Mutating a helical minibinder against an ASCH domain

The chemical problem at this site is to cover exposed aromatic and aliphatic side chains while accommodating the charged groups among them. Burying a greasy surface is generally favorable, but a charge stripped of water needs a partner. The target is an ASCH domain-containing protein from Verrucomicrobia bacterium SCN 57-15, and the binder is an 86-residue, three-helix design. Every structure and every effect on binding here comes from computation, not experiment.

Target sequence: MILSFGLAKAPALAKTKTVTRRDWSDKYASQFRPGTIHSAWTAAPYARGKFIGKIEIISIQREALVNLSKSREYAREELRKEGGLWTLPEFLKLFEELRFGHPFRVEFKWL

Starting binder: SEVKEHMKKLKNFRKDIKKFKKKKKKELKKAKKAAKKSGSKEDLEELEQERQMWEYLTTMSLDNQEEHFKDSIKQMELAEKKKKMQ

Computed backbone of the complex, before any changes:
């Protein structure tokens, strides 16, 4: 499959981003099982995106955004893995305003 | 906005996917020929990745296209919203 990063393209290009949260259906998410390999792009191809590299899925499960509010240390580490672009309030506000209700937490490694 | 332009491009892509595939195949063939003349291994690898990506997008199921495009739009919306928060 193809993942495009748009907003987080800078930490994706730096290969420091290892977690992404996606508002996917269960059917679509089922194609991203642990061990599967996918292509990462800076944007969608029709938006003049460029290939970054290959990724391998480590884990994928739904996680409520509110879980980030339950532990300061968890939130800090998760925001670092998301790319370090955000404070927790910014992250939650942005994702809630765009109706990322119960997103998939996708953790991956760069190949 | 960039989101509105993106959605217009998606609409056109879905409407005429067969014509788009033909056009893109021609463009990549031209670019590959030019890259061979220059001897750039990096350019040839980049063109092969682009070829694989377009083949994938033009052959995926309609349901997968819909979800991929929805996800792409969400990533761009996140970017625009972040800019407005600054």
């Amino acid at each position: 499959m193809i993942l495009s990063f748009g907003l987080a393209k800078a930490p994706a290009l730096a290969k420091t981003k290892t977690v992404t949260r996606r508002d996917w259906s269960d059917k679509y998410a089922s194609q991203f099982r642990p061990g599967t390999i996918h292509s990462a792009w800076t944007a969608a191809p029709y938006a003049r995106g460029k290939f970054i590299g290959k990724i391998e899925i480590i884990s994928i499960q739904r996680e409520a955004l509110v879980n980030l509010s339950k532990s300061r240390e968890y939130a800090r580490e998760e925001l670092r893995k998301e790319g370090g672009l955000w404070t927790l309030p910014e992250f939650l506000k942005l994702f809630e305003e765009l109706r990322f209700g119960h997103p998939f937490r996708v953790e991956f490694k760069w190949l | 906005s960039e989101v509105k332009e993106h959605m217009k491009k998606l609409k056109n892509f879905r409407k005429d996917i067969k014509k788009f595939k033909k056009k893109k195949k021609k463009e990549l063939k031209k670019a590959k020929k030019a890259a061979k003349k220059s001897g750039s291994k990096e350019d040839l690898e980049e063109l092969e990745q682009e070829r694989q990506m377009w083949e994938y997008l033009t052959t995926m199921s309609l349901d997968n296209q819909e979800e991929h495009f929805k996800d792409s739009i969400k990533q761009m919306e996140l970017a625009e919203k972040k800019k407005k928060m600054q």

Mutations always refer to the binder. Each step is compared with the template, the best design so far, which changes only when a variant improves on it.

1. M53I+D71P. Binder Met53, in helix 2, packs against target Ile2, Trp41 and Pro45. Binder Asp71, in helix 3, forms a salt bridge with target Arg22 and both hydrogen-bonds to and rests on Trp24. Entry note: this variant is predicted to bind far less tightly than the template. It has no reliable pose. Proline removes the charge and tends to break helices, a plausible cause, though isoleucine may contribute.

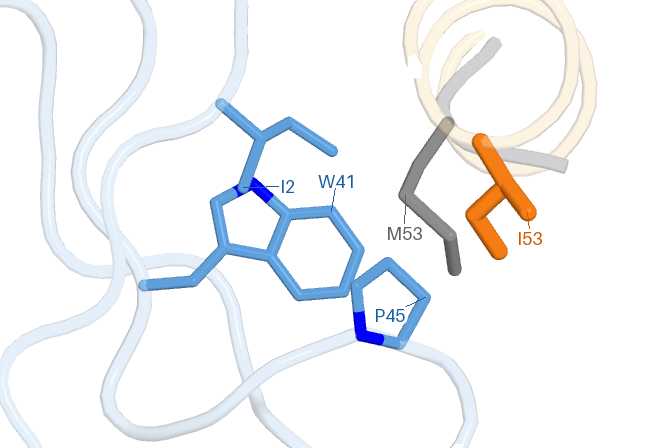
M53I beside target Ile2, Trp41 and Pro45, with the old side chain gray, the new one orange and target residues blue. Each close-up shows one of several predicted models, with close polar atoms joined by dashes; some don't hold up in repeat predictions, and the text doesn't count them.

2. F69E. The binder's Phe69, in helix 3, lies against target Tyr46. Per the model, F69E probably lowers affinity sharply. The complex cannot be placed with confidence. A carboxylate is presumably a poor substitute for a ring that shields the tyrosine from water.

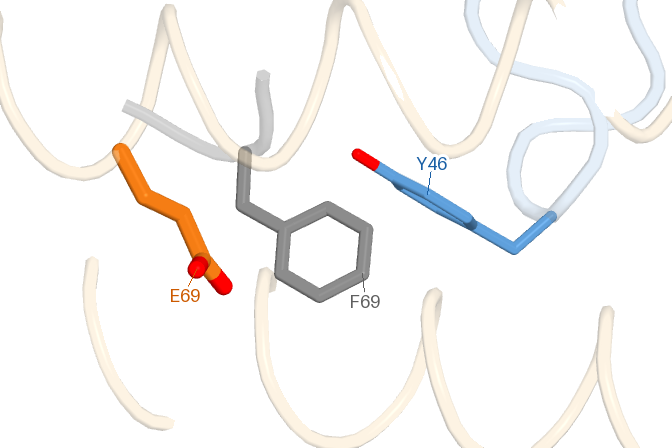
F69E, overlaid on the template pose, with target Tyr46.

3. E67W. Binder Glu67, also in helix 3, hydrogen-bonds to the backbone and side chain of target Ser25 and touches Tyr28. The E67W form is expected to grip the target much less tightly. No dependable pose emerges. The rigid indole may fit badly where a slender, polar side chain sits.

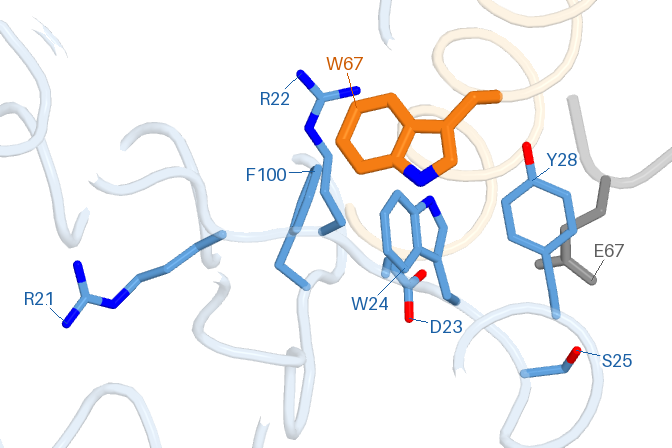
E67W, overlaid on the template pose, with target Trp24, Ser25 and Tyr28.

4. D71E+A79L. In helix 3, binder Asp71 engages target Arg22 and Trp24, while binder Ala79 sits against target Leu7. The binder bearing both mutations is predicted to stick far worse than the template. Its placement is uncertain. Both side chains grow, so either the longer acid or the leucine could crowd a close fit; preserving the charge is not enough in this pair.

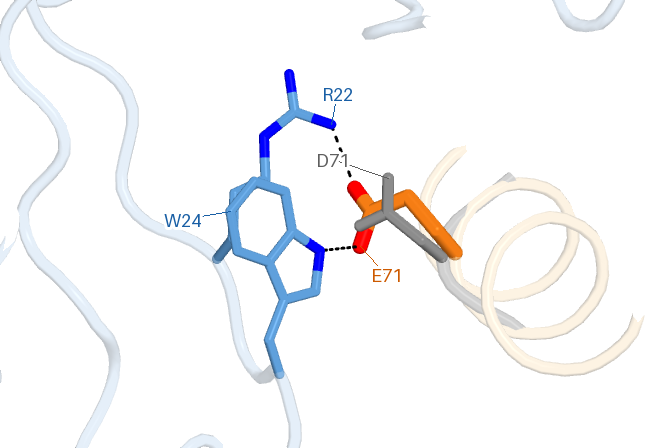
D71E with target Arg22 and Trp24.

5. H6S+N12S. In helix 1, binder His6 only grazes target Ala44, Tyr46 and Ala47, and binder Asn12 has no persistent contact. Entry note: the variant binds less tightly in the prediction. No trustworthy pose results, and such sparse original contacts do not explain the loss.

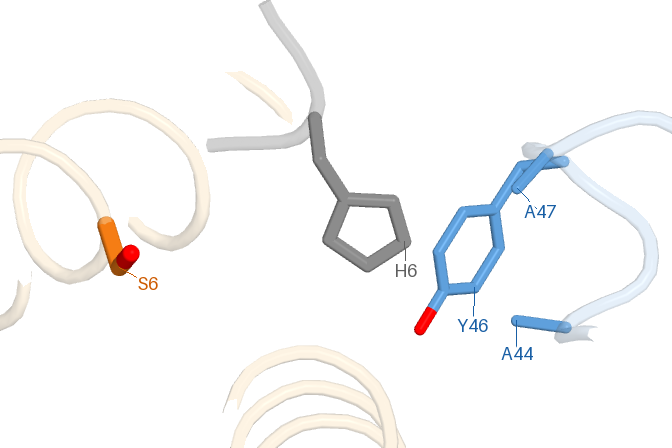
H6S, overlaid on the template pose, with target Ala44, Tyr46 and Ala47.

6. M53W+D71S. Binder Met53 covers target Ile2, Trp41 and Pro45, and binder Asp71 pairs with target Arg22 beside Trp24. Per the model, the pair probably cuts affinity severely. The binding geometry is unresolved. Serine suits a helix better than proline but cannot form the salt bridge, and tryptophan may overfill the methionine's space.

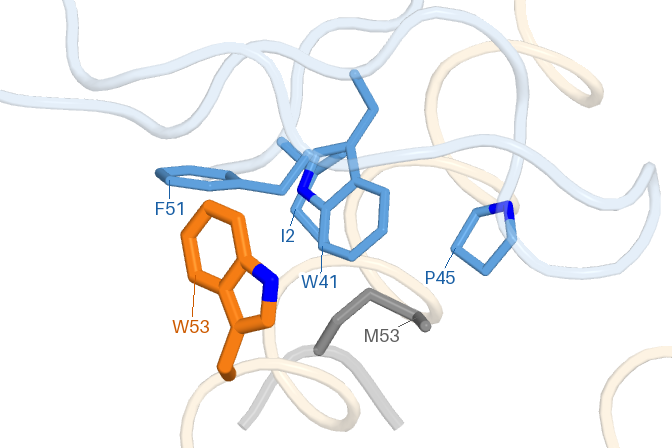
M53W, overlaid on the template pose, with target Ile2, Trp41, Pro45 and Phe51.

7. L78Y+K81E. Binder Leu78, in helix 3, nestles among target Leu7, Leu94, Phe95, Leu98 and Phe100. Binder Lys81 touches target Leu94 and Glu97, forming a salt bridge with the latter. This form has a weaker predicted grip. It lacks a convincing pose. Tyrosine may be too large and polar for the hydrophobic patch, and the new glutamate could repel target Glu97.

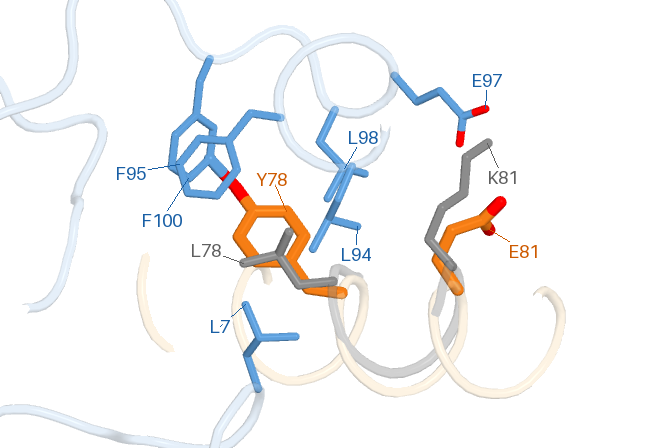
L78Y+K81E with target Leu7, Leu94, Phe95, Glu97, Leu98 and Phe100.

8. K9R. Binder Lys9, in helix 1, makes only glancing contact with target Tyr46. The binder bearing K9R is predicted to stick better than the template. Arg9 packs against target Tyr46 and Arg48, and binder Leu57 also reaches Tyr46. The flat guanidinium group probably covers the ring well enough to outweigh the like charge of Arg48 nearby. K9R is carried forward in the new template.

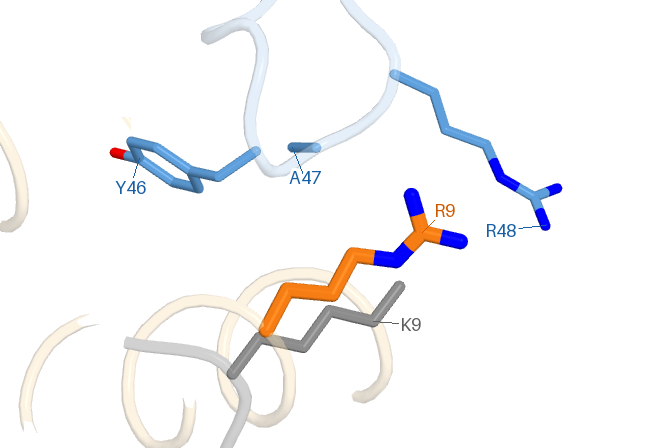
K9R with target Tyr46, Ala47 and Arg48.

9. E67L+F69M. Binder Glu67 contacts target Ser25 and Tyr28, and binder Phe69 meets target Tyr46. Entry note: computed binding is far weaker than the template's. No pose is credible. Leucine gives up a polar group and methionine an aromatic ring, so hydrophobicity alone seems insufficient at one position or both.

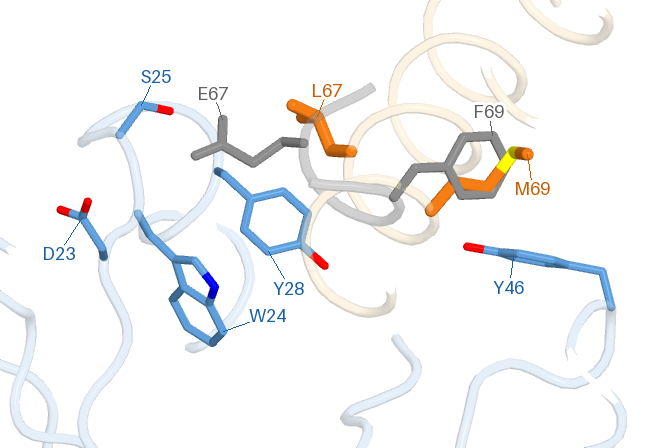
E67L+F69M with target Ser25, Tyr28 and Tyr46.

10. R9N+Q75L. Binder Arg9 lies against target Tyr46 and Arg48. Binder Gln75, in helix 3, leans on target Arg22 and shares a backbone-to-backbone hydrogen bond with Leu7. Per the model, these mutations probably reduce affinity. Asn9 touches target Tyr46 and hydrogen-bonds to its backbone, binder His6 also meets that tyrosine, and Leu75 packs on target Leu7. However, binder Glu67 loses its bond to the Ser25 side chain, Lys74 its bond to the Leu98 backbone, and Leu78 its contact with Phe95. Helix 3 may sit less well, though neither mutation can be singled out.

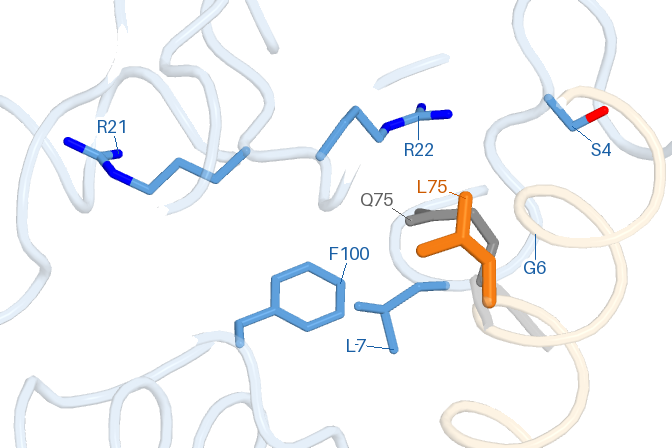
Q75L with target Gly6, Leu7 and Arg22.

11. F69T+M85P. Binder Phe69 rests on target Tyr46, and binder Met85, at the end of helix 3, on target Glu90 and Leu94. The doubly mutated form is modelled as gripping far less tightly. Its position on the target is unclear. Threonine likely covers the tyrosine poorly, and proline may fray the helix end.

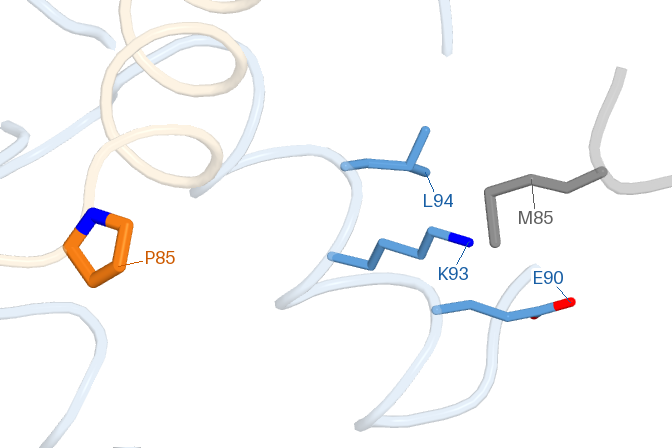
M85P, overlaid on the template pose, with target Glu90, Lys93 and Leu94.

12. E67R+K74R. Binder Glu67 contacts target Ser25 and Tyr28. Binder Lys74, in helix 3, forms a salt bridge with target Asp23, hydrogen-bonds to the Leu98 backbone and touches Phe100. The binder bearing these arginines is expected to stick much worse. No firm pose is found. Arg74 keeps its charge, so the reversal at position 67, near target Arg22, is the likelier but unproven cause.

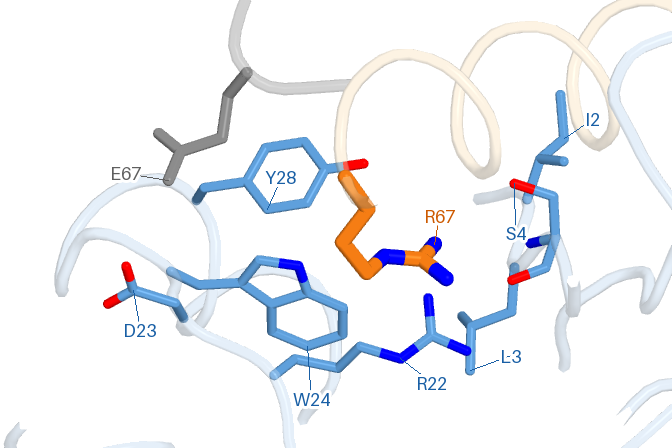
E67R, overlaid on the template pose, with target Arg22, Asp23, Trp24 and Tyr28.

13. Q52M+D71S. Binder Gln52, in helix 2, brushes target Lys54, while binder Asp71 holds target Arg22 and Trp24. Entry note: predicted binding falls far below the template's. The pose is again unreliable. Every variant lacking Asp71 fares badly, which points to the aspartate, although it is never mutated alone.

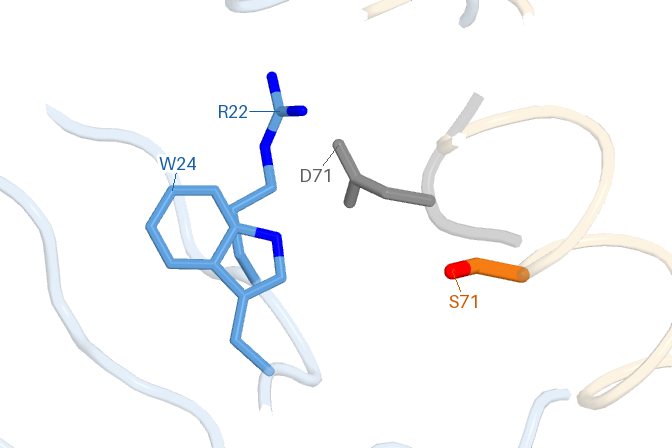
D71S, overlaid on the template pose, with target Arg22 and Trp24.

14. Q75E. Binder Gln75 packs against target Arg22, its backbone bonded to that of Leu7. Per the model, Q75E probably lowers affinity greatly. No confident placement follows. An acid beside an arginine looks attractive, so the contacts offer no clear explanation; partly burying a charge may cost more than the pairing returns.

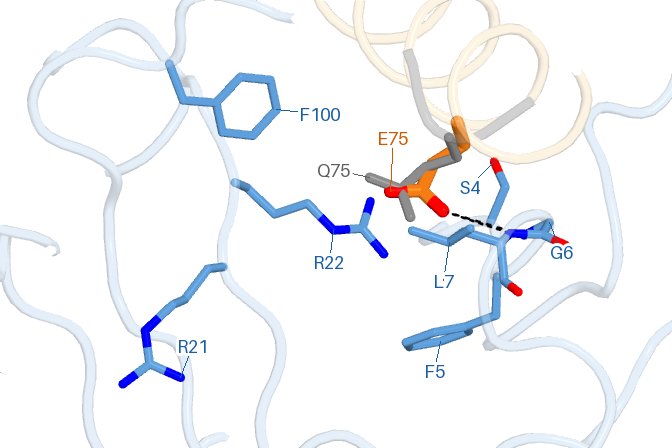
Q75E with target Leu7, Arg21, Arg22 and Phe100.

15. E77M. Binder Glu77, in helix 3, touches target Leu98. The E77M form is computed to grip about as tightly as the template. Met77 keeps that contact, and binder Gln75 gains a hydrogen bond to the target's Leu7 backbone. Binder Glu67 and Lys74 each lose a hydrogen bond, to target Ser25 and Leu98 respectively, and binder Lys82 leaves target Leu7. These shifts may cancel, and the mutation is not kept.

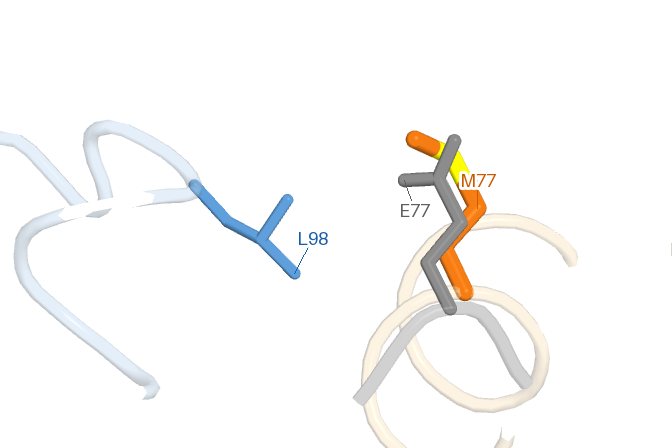
E77M with target Leu98.

16. Q49F+S72V. Binder Gln49, in helix 2, packs on target Phe51 and hydrogen-bonds to Lys54. Binder Ser72, in helix 3, skims target Ser4 and Tyr46. The binder bearing this pair sticks far worse in the model. Its pose is undetermined. Both mutations remove hydrogen-bonding groups and add bulk, and either could obstruct a close approach.

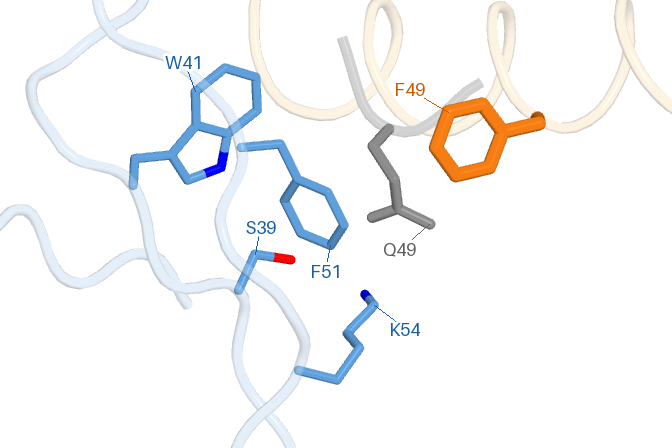
Q49F, overlaid on the template pose, with target Trp41, Phe51 and Lys54.

17. Q49N+K81L. Binder Gln49 contacts target Phe51 and Lys54. Binder Lys81 lies along target Leu94, Glu97 and Leu98, with a salt bridge to Glu97. Entry note: this variant is predicted to bind far more tightly than the template. Asn49 packs on target Trp41 and hydrogen-bonds to the Phe51 backbone, while Leu81 touches target Leu94 and Glu97 without the salt bridge. Binder Arg9 gains a bond to the target's Tyr46 backbone, Phe20 reaches Tyr46, and Glu48 meets Phe51. Packing is lost between binder Arg9 and target Arg48, Met53 and Ile2, and Trp54 and Pro45. The shorter amide may let helix 2 reseat, and leucine may suit the hydrophobic patch, but their contributions cannot be separated. Both are carried forward.

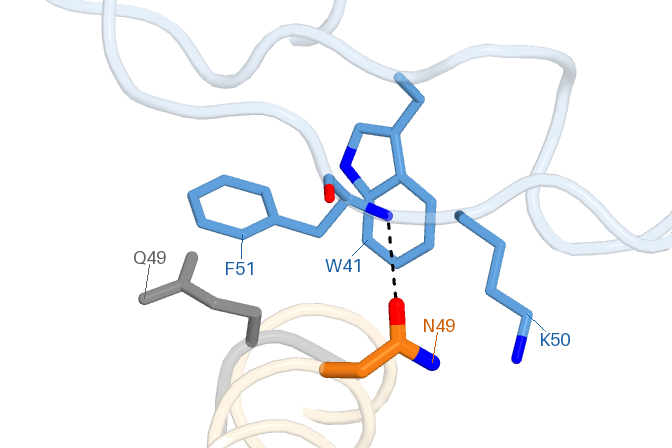
Q49N, with the previous binder overlaid on the new pose, beside target Trp41, Lys50 and Phe51.

The best design is K9R+Q49N+K81L, with a confidently modelled interface and far stronger predicted binding than the starting binder.

Final binder: SEVKEHMKRLKNFRKDIKKFKKKKKKELKKAKKAAKKSGSKEDLEELENERQMWEYLTTMSLDNQEEHFKDSIKQMELAELKKKMQ

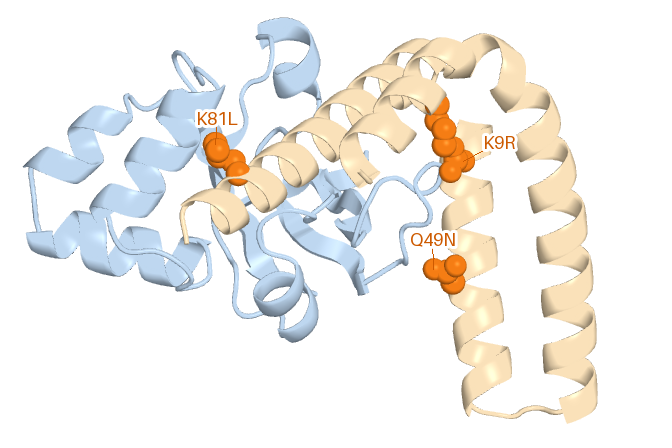
The final complex, with the target pale blue, the binder pale orange and side chains that differ from the start as orange spheres.

The predictions favor a binder that surrounds target Tyr46 with broad side chains. Arginine at binder position 9 and phenylalanine at 69 have support from single mutations, and binder Phe13, Ile17 and Phe20 complete the cover. Around target Trp41, Pro45 and Phe51, the favored arrangement is a short amide at 49 beside a flexible methionine at 53. The target's patch of Leu7, Leu94, Leu98 and Phe100 is best met by leucine at 78, flanked by a small Ala79 and by Leu81, though these preferences come from paired mutations.

Between those regions, the predictions favor keeping the binder's polar residues: Asp71 against target Arg22 and Trp24, neutral Gln75 beside Arg22, and Glu67 against Tyr28. Position 77 accepts either glutamate or methionine. They argue against acids at 69 and 75 and tryptophan at 67 and, less directly, against prolines in helix 3, an acid at 81, or added bulk at 49, 53, 72, 78 and 79.